# Fitting a helical minibinder to Kordiimonas RidA

A protein surface that mixes nonpolar rings, charged side chains and exposed backbone poses a chemical problem: a binder must cover the rings while replacing the hydrogen bonds that nearby polar groups make with water. Here that surface belongs to the enamine deaminase RidA from Kordiimonas, and the binder is a 65-residue chain of two helices joined by a loop. All structures and binding effects are computed, and none is measured.

Target sequence: MKQVLKTMCLAGLVAGVPGAAMAESARDRADVIVPERWKNTYENWHFAPAVKIDGRIYLSGAVATPIDGDAVAGYHRVWQRIEEILRASGASLDDIVEMTTFHTDLQAQLPDFMAVKDDYIRAPYPAWTAIGITELATPAGIAEVKVVAHVSDVVPAQ

Starting binder: SNMTPAEIRAEMAKLQVKMDKYAKQFIDKMEYPKGKQKLTKKEALEARAKWHVLYRKHRALKAQL

This is the structural model for those sequences.
Amino acid sequence: MKQVLKTMCLAGLVAGVPGAAMAESARDRADVIVPERWKNTYENWHFAPAVKIDGRIYLSGAVATPIDGDAVAGYHRVWQRIEEILRASGASLDDIVEMTTFHTDLQAQLPDFMAVKDDYIRAPYPAWTAIGITELATPAGIAEVKVVAHVSDVVPAQ
Amino acid sequence: SNMTPAEIRAEMAKLQVKMDKYAKQFIDKMEYPKGKQKLTKKEALEARAKWHVLYRKHRALKAQL
């Protein structure tokens, strides 16, 4: 917690007066979650797989690319990677409260995306926004999945 | 401009081959760094940039179908 230096003449004034406190940013207080699979990404491309603060877990968007031309396989992989990040964050897919999905060819792609999503996301369902977009930053990406999860503030056993 | 649908699809297929090459170069650098990396970060970013140029051409051709 920052403590403002007292008047310089008088603050230096009392031996033992604490120096100025530095403000702690939200990311300094947060847990930045970087599982081994994402260490190269974090260190070289400068975004986190997840940031956890105050029981809320904010994931970077996960991009689905086809596996050997198979979009459905790509969708399965993206959900498995989201699950891996959530586990490293102390959460599960059931803790997802909100998801936003971006699709490069929405009308053609959404039925298969929804069918795969239902294997991973069960009732009660999270909030969901799905939109068509022109292109993703990741080459060959066909969908990007952005999720926010919430876990209770569980005080460790005391 | 005056391409038939078959000519448009043939051009799109040529672009796709190149796009697949550049996409693989970037994704390999991004996702598999240990023991498998063949490109620098700069070269991977160049591959991504080339992919997007080709993607925009491919998308513009597709819109004519």

At the outset, both helices lie against target W45 and P139, the loop reaches target R81, and helix 2 continues past target A137, E135 and T134 to target D105. Residues belong to the binder unless marked as the target's. Each mutant is compared with the reference, the best design so far.

1. Y32→G and K34→I change loop residues that have no lasting contact with the target. Relative to the starting design, the pair raises predicted affinity and is carried forward. The backbones of G32 and M30 now hydrogen-bond to target N40, and I34 rests against it. Glycine's flexibility may let the loop settle closer, though either substitution could be responsible.

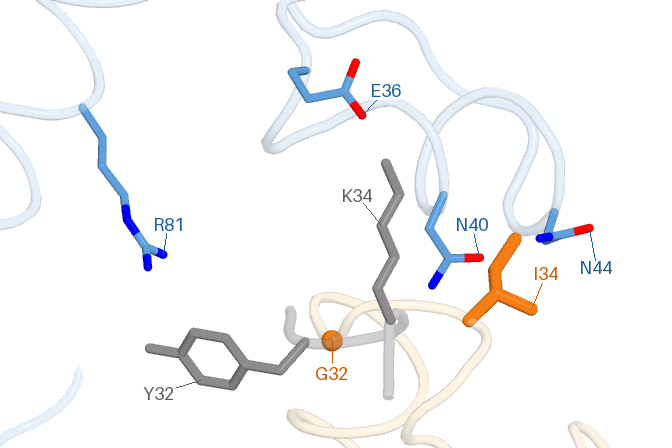
Y32→G and K34→I near target E36, N40, N44 and R81, with old side chains gray, new ones orange and target residues blue. Here and below, any dashes link polar atoms that lie close in one sampled model; only those that persist from model to model count as bonds in the text.

2. K41→I and K62→E alter helix 2, where K41 hydrogen-bonds to the backbone of target N44 and lies against target W45, and K62 forms a salt bridge with target D105. The modelled binder appears to bind much less tightly. I41 touches both neighbors but cannot make the hydrogen bond, and E62 disengages, plausibly repelled by the aspartate.

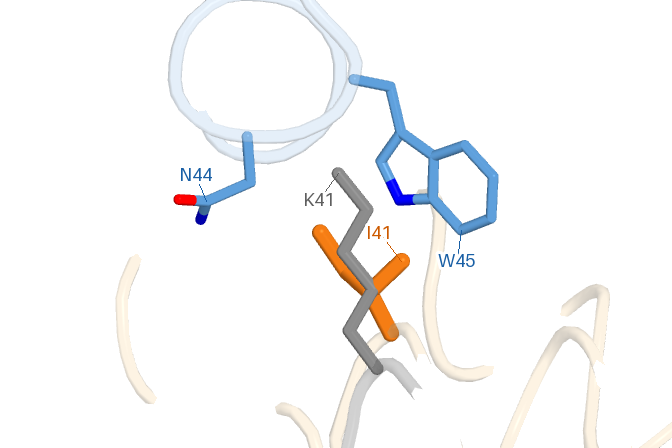
K41→I beside target N44 and W45.

3. E31→D shortens the acid that pairs with target R81, while K41→Y replaces the lysine at target N44 and W45. The prediction is a steep decline from the reference. No reliable binding geometry emerges, so inadequate reach at 31 and excess bulk at 41 remain conjectures.

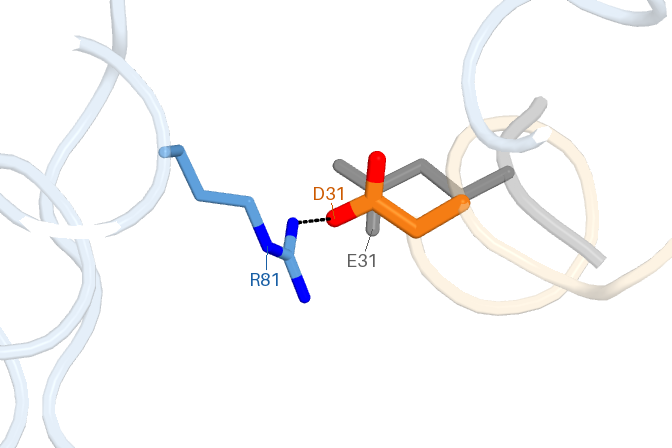
E31→D beside target R81.

4. Y55→N replaces a helix 2 tyrosine that hydrogen-bonds to the backbone of target T134 and leans on target E135. The substitution keeps predicted affinity about at baseline and is not retained. N55 hydrogen-bonds to target E135, which may offset the lost contacts.

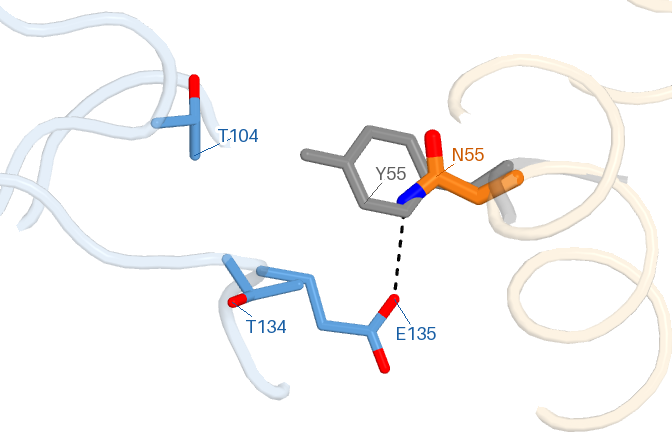
Y55→N near target T104, T134 and E135.

5. I34→L changes the loop residue touching target N40, and R59→E reverses the charge of a helix 2 residue that covers target T134 and hydrogen-bonds to its backbone. The binder is expected to hold far less tightly. L34 spreads across target K39, N40 and E43, but E59 finds no partner, and the salt bridge from R56 to target E135 disappears. An acid may be unwelcome near that glutamate.

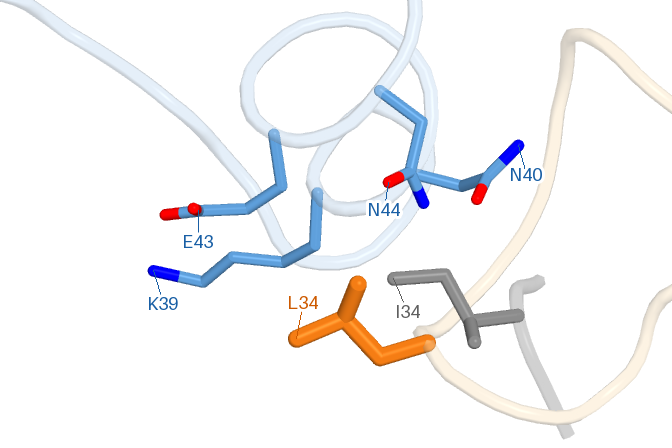
I34→L near target K39, N40, E43 and N44, with the old binder superposed on the new pose.

6. F26→I removes a helix 1 ring that touches target W45 and P139, and K62→H replaces the partner of target D105. Computed affinity falls far below the reference. The binder cannot be placed with confidence, leaving the loss of aromatic surface and of positive charge as possible causes.

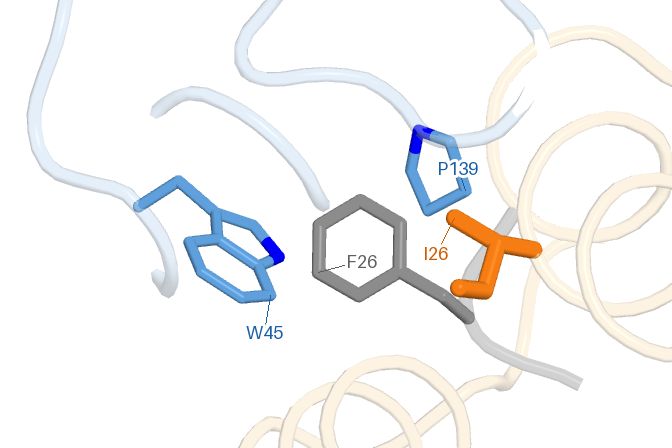
F26→I beside target W45 and P139.

7. R59→Y exchanges the arginine at target T134 for an aromatic residue. This sharply lowers predicted affinity. There is no dependable complex to inspect, but a rigid, neutral ring probably cannot reproduce arginine's flexible reach and charged tip.

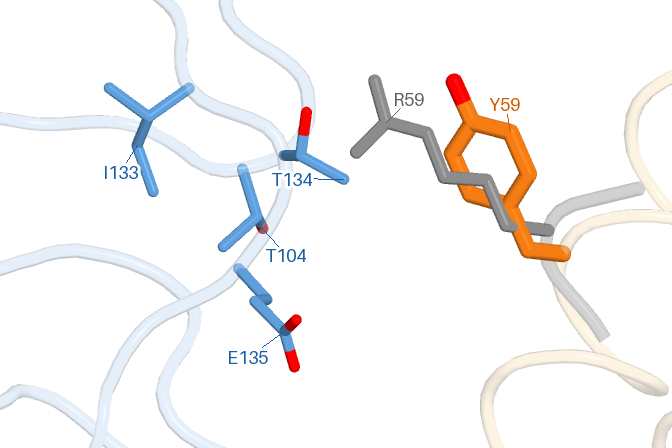
R59→Y near target T104, I133, T134 and E135.

8. A23→T enlarges a helix 1 residue that sits against target P139. In the model, the binder appears to bind much more weakly. T23 touches target P139 and A140, but H52 leaves target A137 and Y55 comes off target E135. The branched side chain may wedge apart a close fit, gaining contact locally at a cost elsewhere.

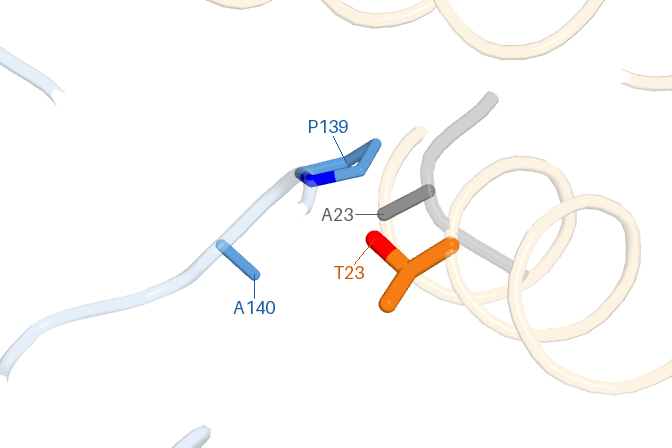
A23→T beside target P139 and A140.

9. E31→H replaces the loop glutamate that pairs with target R81. The predicted result is a decline from the reference. H31 hydrogen-bonds to target T41 instead, which seems a poor exchange for a salt bridge.

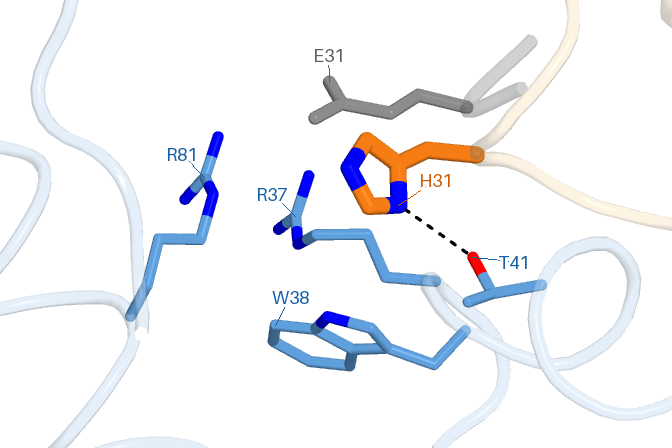
E31→H among target R37, W38, T41 and R81.

10. M30→Q changes a helix 1 residue whose side chain meets target W45 and whose backbone hydrogen-bonds to target N40 and T41. It comes with R48→K in helix 2, against target P139. Together they greatly lower predicted affinity. The binding mode is uncertain, although both substitutions might provide poorer cover for the target's rings.

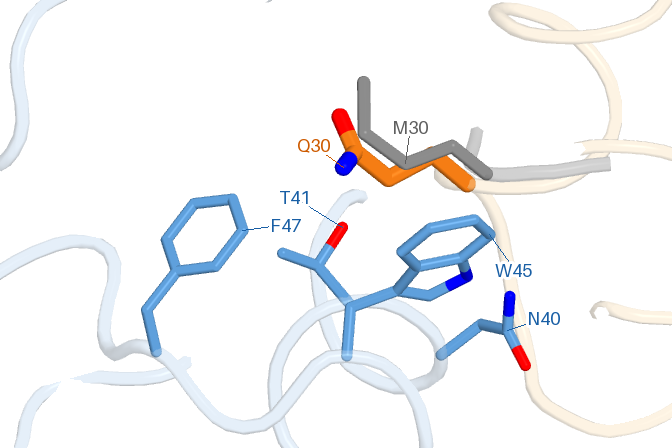
M30→Q near target N40, T41, W45 and F47.

11. R59→M puts a flexible, uncharged chain in place of the arginine at target T134. The binder is predicted to bind far less tightly. M59 makes no persistent contact, and H52 loses target A137. Taken with the tyrosine and glutamate mutants, this suggests that position 59 needs arginine's hydrogen-bond donors, its positive charge, or both.

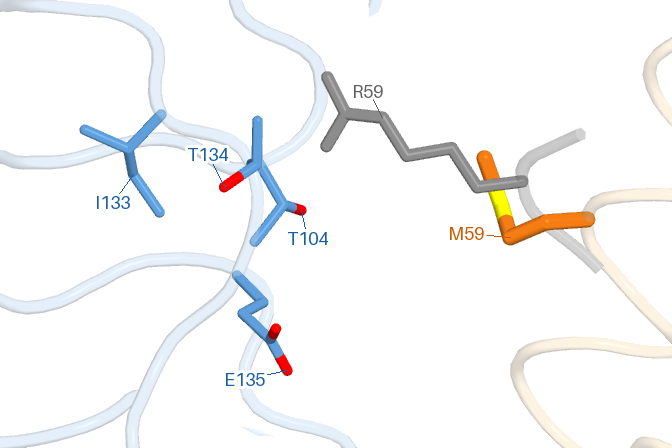
R59→M near target T104, I133, T134 and E135.

12. I34→L and R59→M together alter the residues at target N40 and T134, respectively. The calculation shows a large decline from the reference. L34 again spans target K39, N40 and E43, while M59 stays unengaged. Since R59→M alone causes a large predicted loss, leucine evidently fails to rescue it, but its own effect is unresolved.

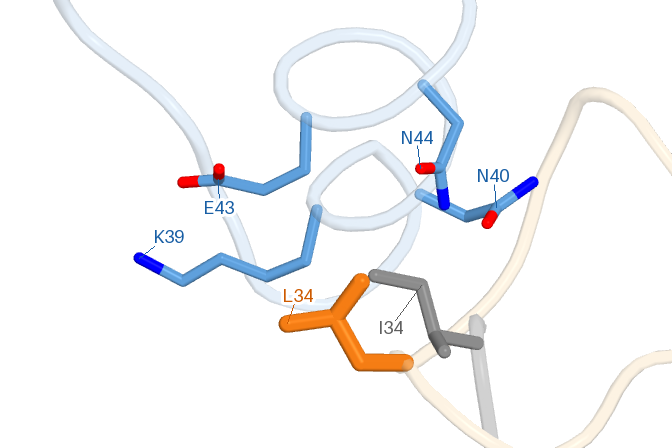
I34→L beside target K39, N40, E43 and N44, with the old binder overlaid on the new pose.

13. A23→F adds a ring to the alanine facing target P139. Against the reference, this strongly lowers computed affinity. No trustworthy placement is found, but the result agrees with the threonine mutant in suggesting that there is little room here.

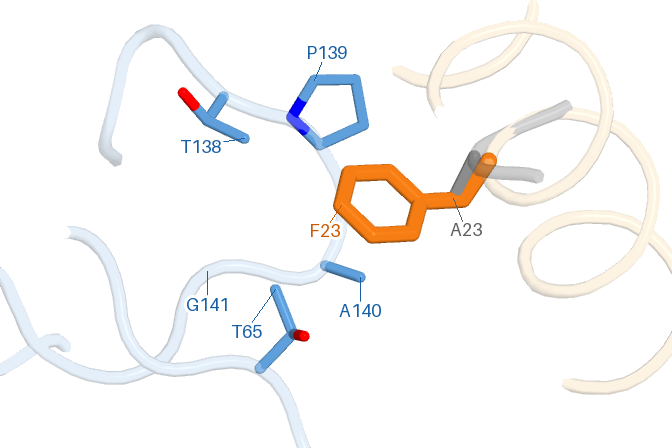
A23→F, superposed on the earlier design's pose, near target T65, T138, P139, A140 and G141.

14. Y55→K replaces the tyrosine at target T134 and E135, and H58→Y changes a helix 2 residue with no regular target partner. The modelled binder appears to bind less tightly. Neither new side chain engages the target, H52 loses target A137, and R59 takes over from R56 in pairing with target E135. Because asparagine is tolerated at 55, loss of the ring alone is an unlikely explanation.

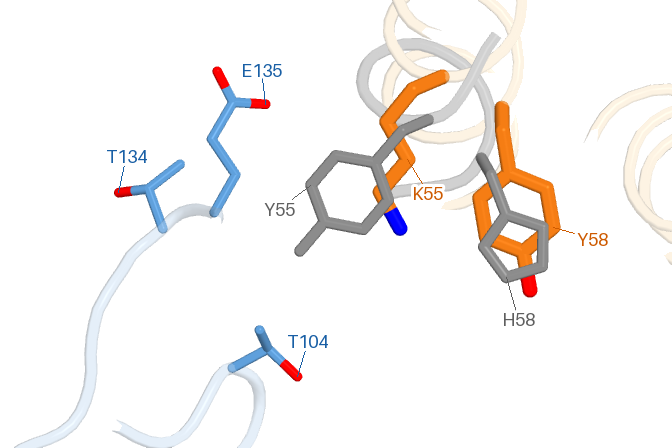
Y55→K and H58→Y near target T104, T134 and E135.

15. H52→N changes a helix 2 histidine that rests on target A137 and hydrogen-bonds to its backbone and to target E135. Predicted affinity drops far below the reference. The complex is too uncertain to supply a reason, though asparagine may be too short to serve both partners.

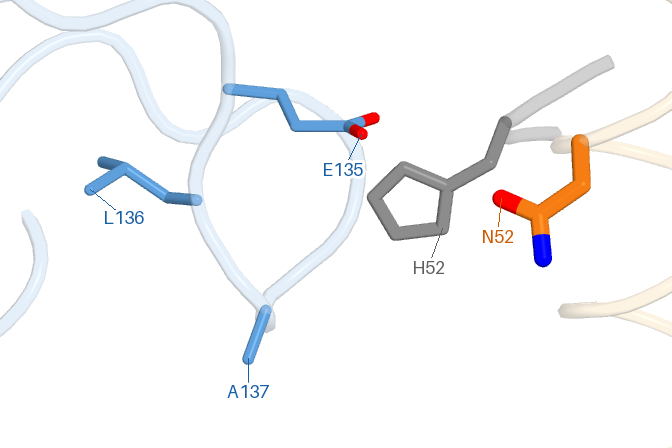
H52→N beside target E135, L136 and A137.

16. W51→Y exchanges the helix 2 ring that covers target P139 and A140. The substitution raises predicted affinity, and this mutant becomes the reference. Y51 keeps that packing and adds a hydrogen bond to the backbone of target A140. Its hydroxyl probably satisfies a polar group at the edge of the nonpolar patch.

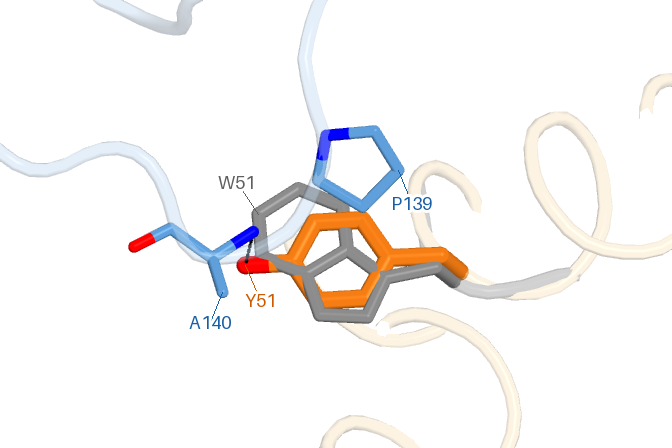
W51→Y beside target P139 and A140.

17. F26→N replaces the ring at target W45 and P139, and R48→L replaces the arginine lying along target A137 and P139. The binder is expected to bind much less tightly. Without a credible docked structure the cause is unclear, although a small amide seems ill suited to phenylalanine's nonpolar surroundings.

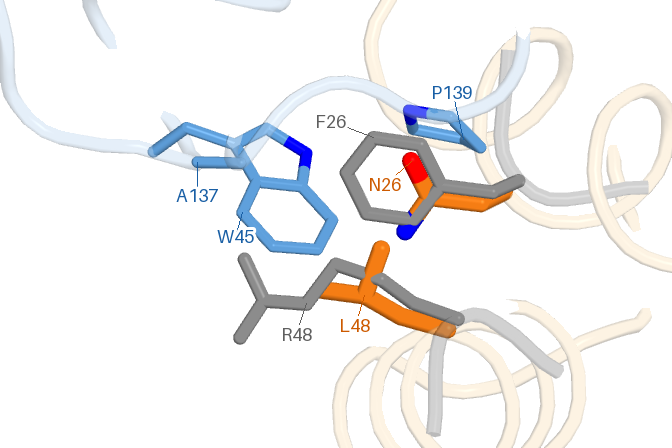
F26→N and R48→L near target W45, A137 and P139.

18. I27→N changes a helix 1 residue that only grazes target T65 and P139. The prediction shows no clear departure from the reference, which stays in place. N27 hydrogen-bonds to the backbone of target P139, perhaps just repaying the cost of removing water from the amide.

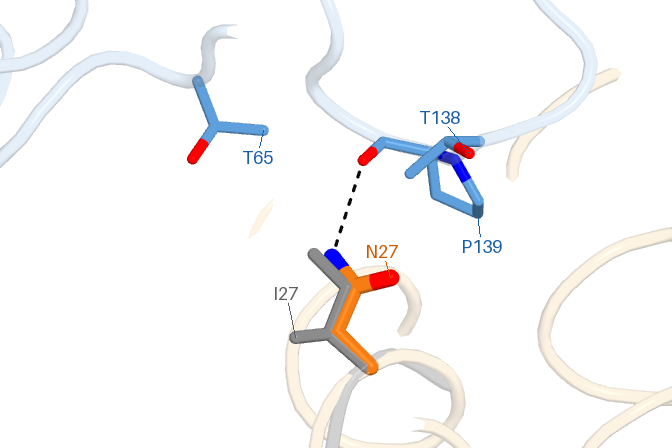
I27→N near target T65, T138 and P139.

19. I27→N, at the fringe of target T65 and P139, is paired with K29→H, at a helix 1 position whose backbone hydrogen-bonds to target N40. The pair raises predicted affinity and is retained. N27 again bonds to the backbone of target P139, while H29 keeps its backbone contact and both lies against and hydrogen-bonds to target W45. Nearby, M30 gains packing with target T41 and F47, and some contacts with target N40 are lost. Since I27→N alone is neutral, the histidine probably supplies the gain, though it may depend on N27.

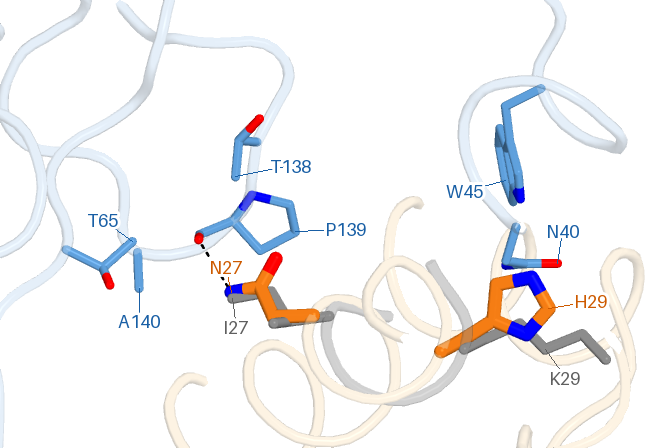
I27→N and K29→H near target N40, W45, T65, T138, P139 and A140.

Mutant 19 is the best design overall, with predicted binding far stronger than at the start. It carries I27→N, K29→H, Y32→G, K34→I and W51→Y.

Final binder: SNMTPAEIRAEMAKLQVKMDKYAKQFNDHMEGPIGKQKLTKKEALEARAKYHVLYRKHRALKAQL

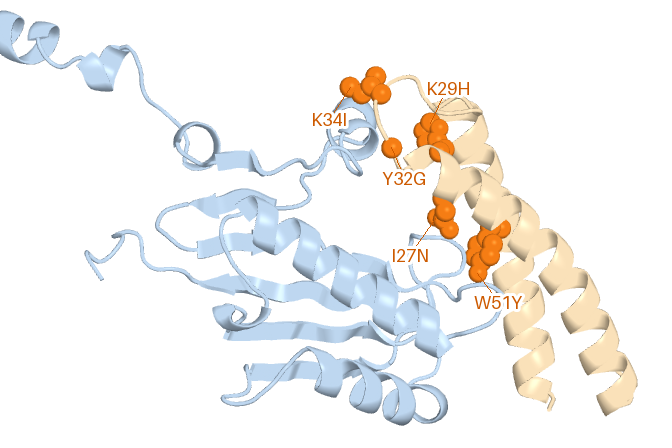
The final complex, with the target pale blue, the binder pale orange and side chains that differ from the start as orange spheres.

For this target, the predictions favor close packing around target W45 and P139, edged with hydrogen bonds. Target P139 is best served by a small alanine at 23 and a tyrosine at 51 that also bonds to the neighboring target backbone. Target W45 appears to suit a histidine at 29, which offers both a ring and a hydrogen bond. F26, M30, K41 and R48 add to the cover over these target residues and seem worth keeping, although they are changed only in pairs. The same caution applies to K62 at target D105, and to the favored loop combination of G32 and I34.

Among the polar contacts, the predictions favor glutamate at 31 for target R81, histidine at 52 for target A137 and arginine at 59 for target T134, while positions 27 and 55 tolerate asparagine. They argue against bulk at 23, a shorter side chain at 52 and removing the charge at 31 or 59.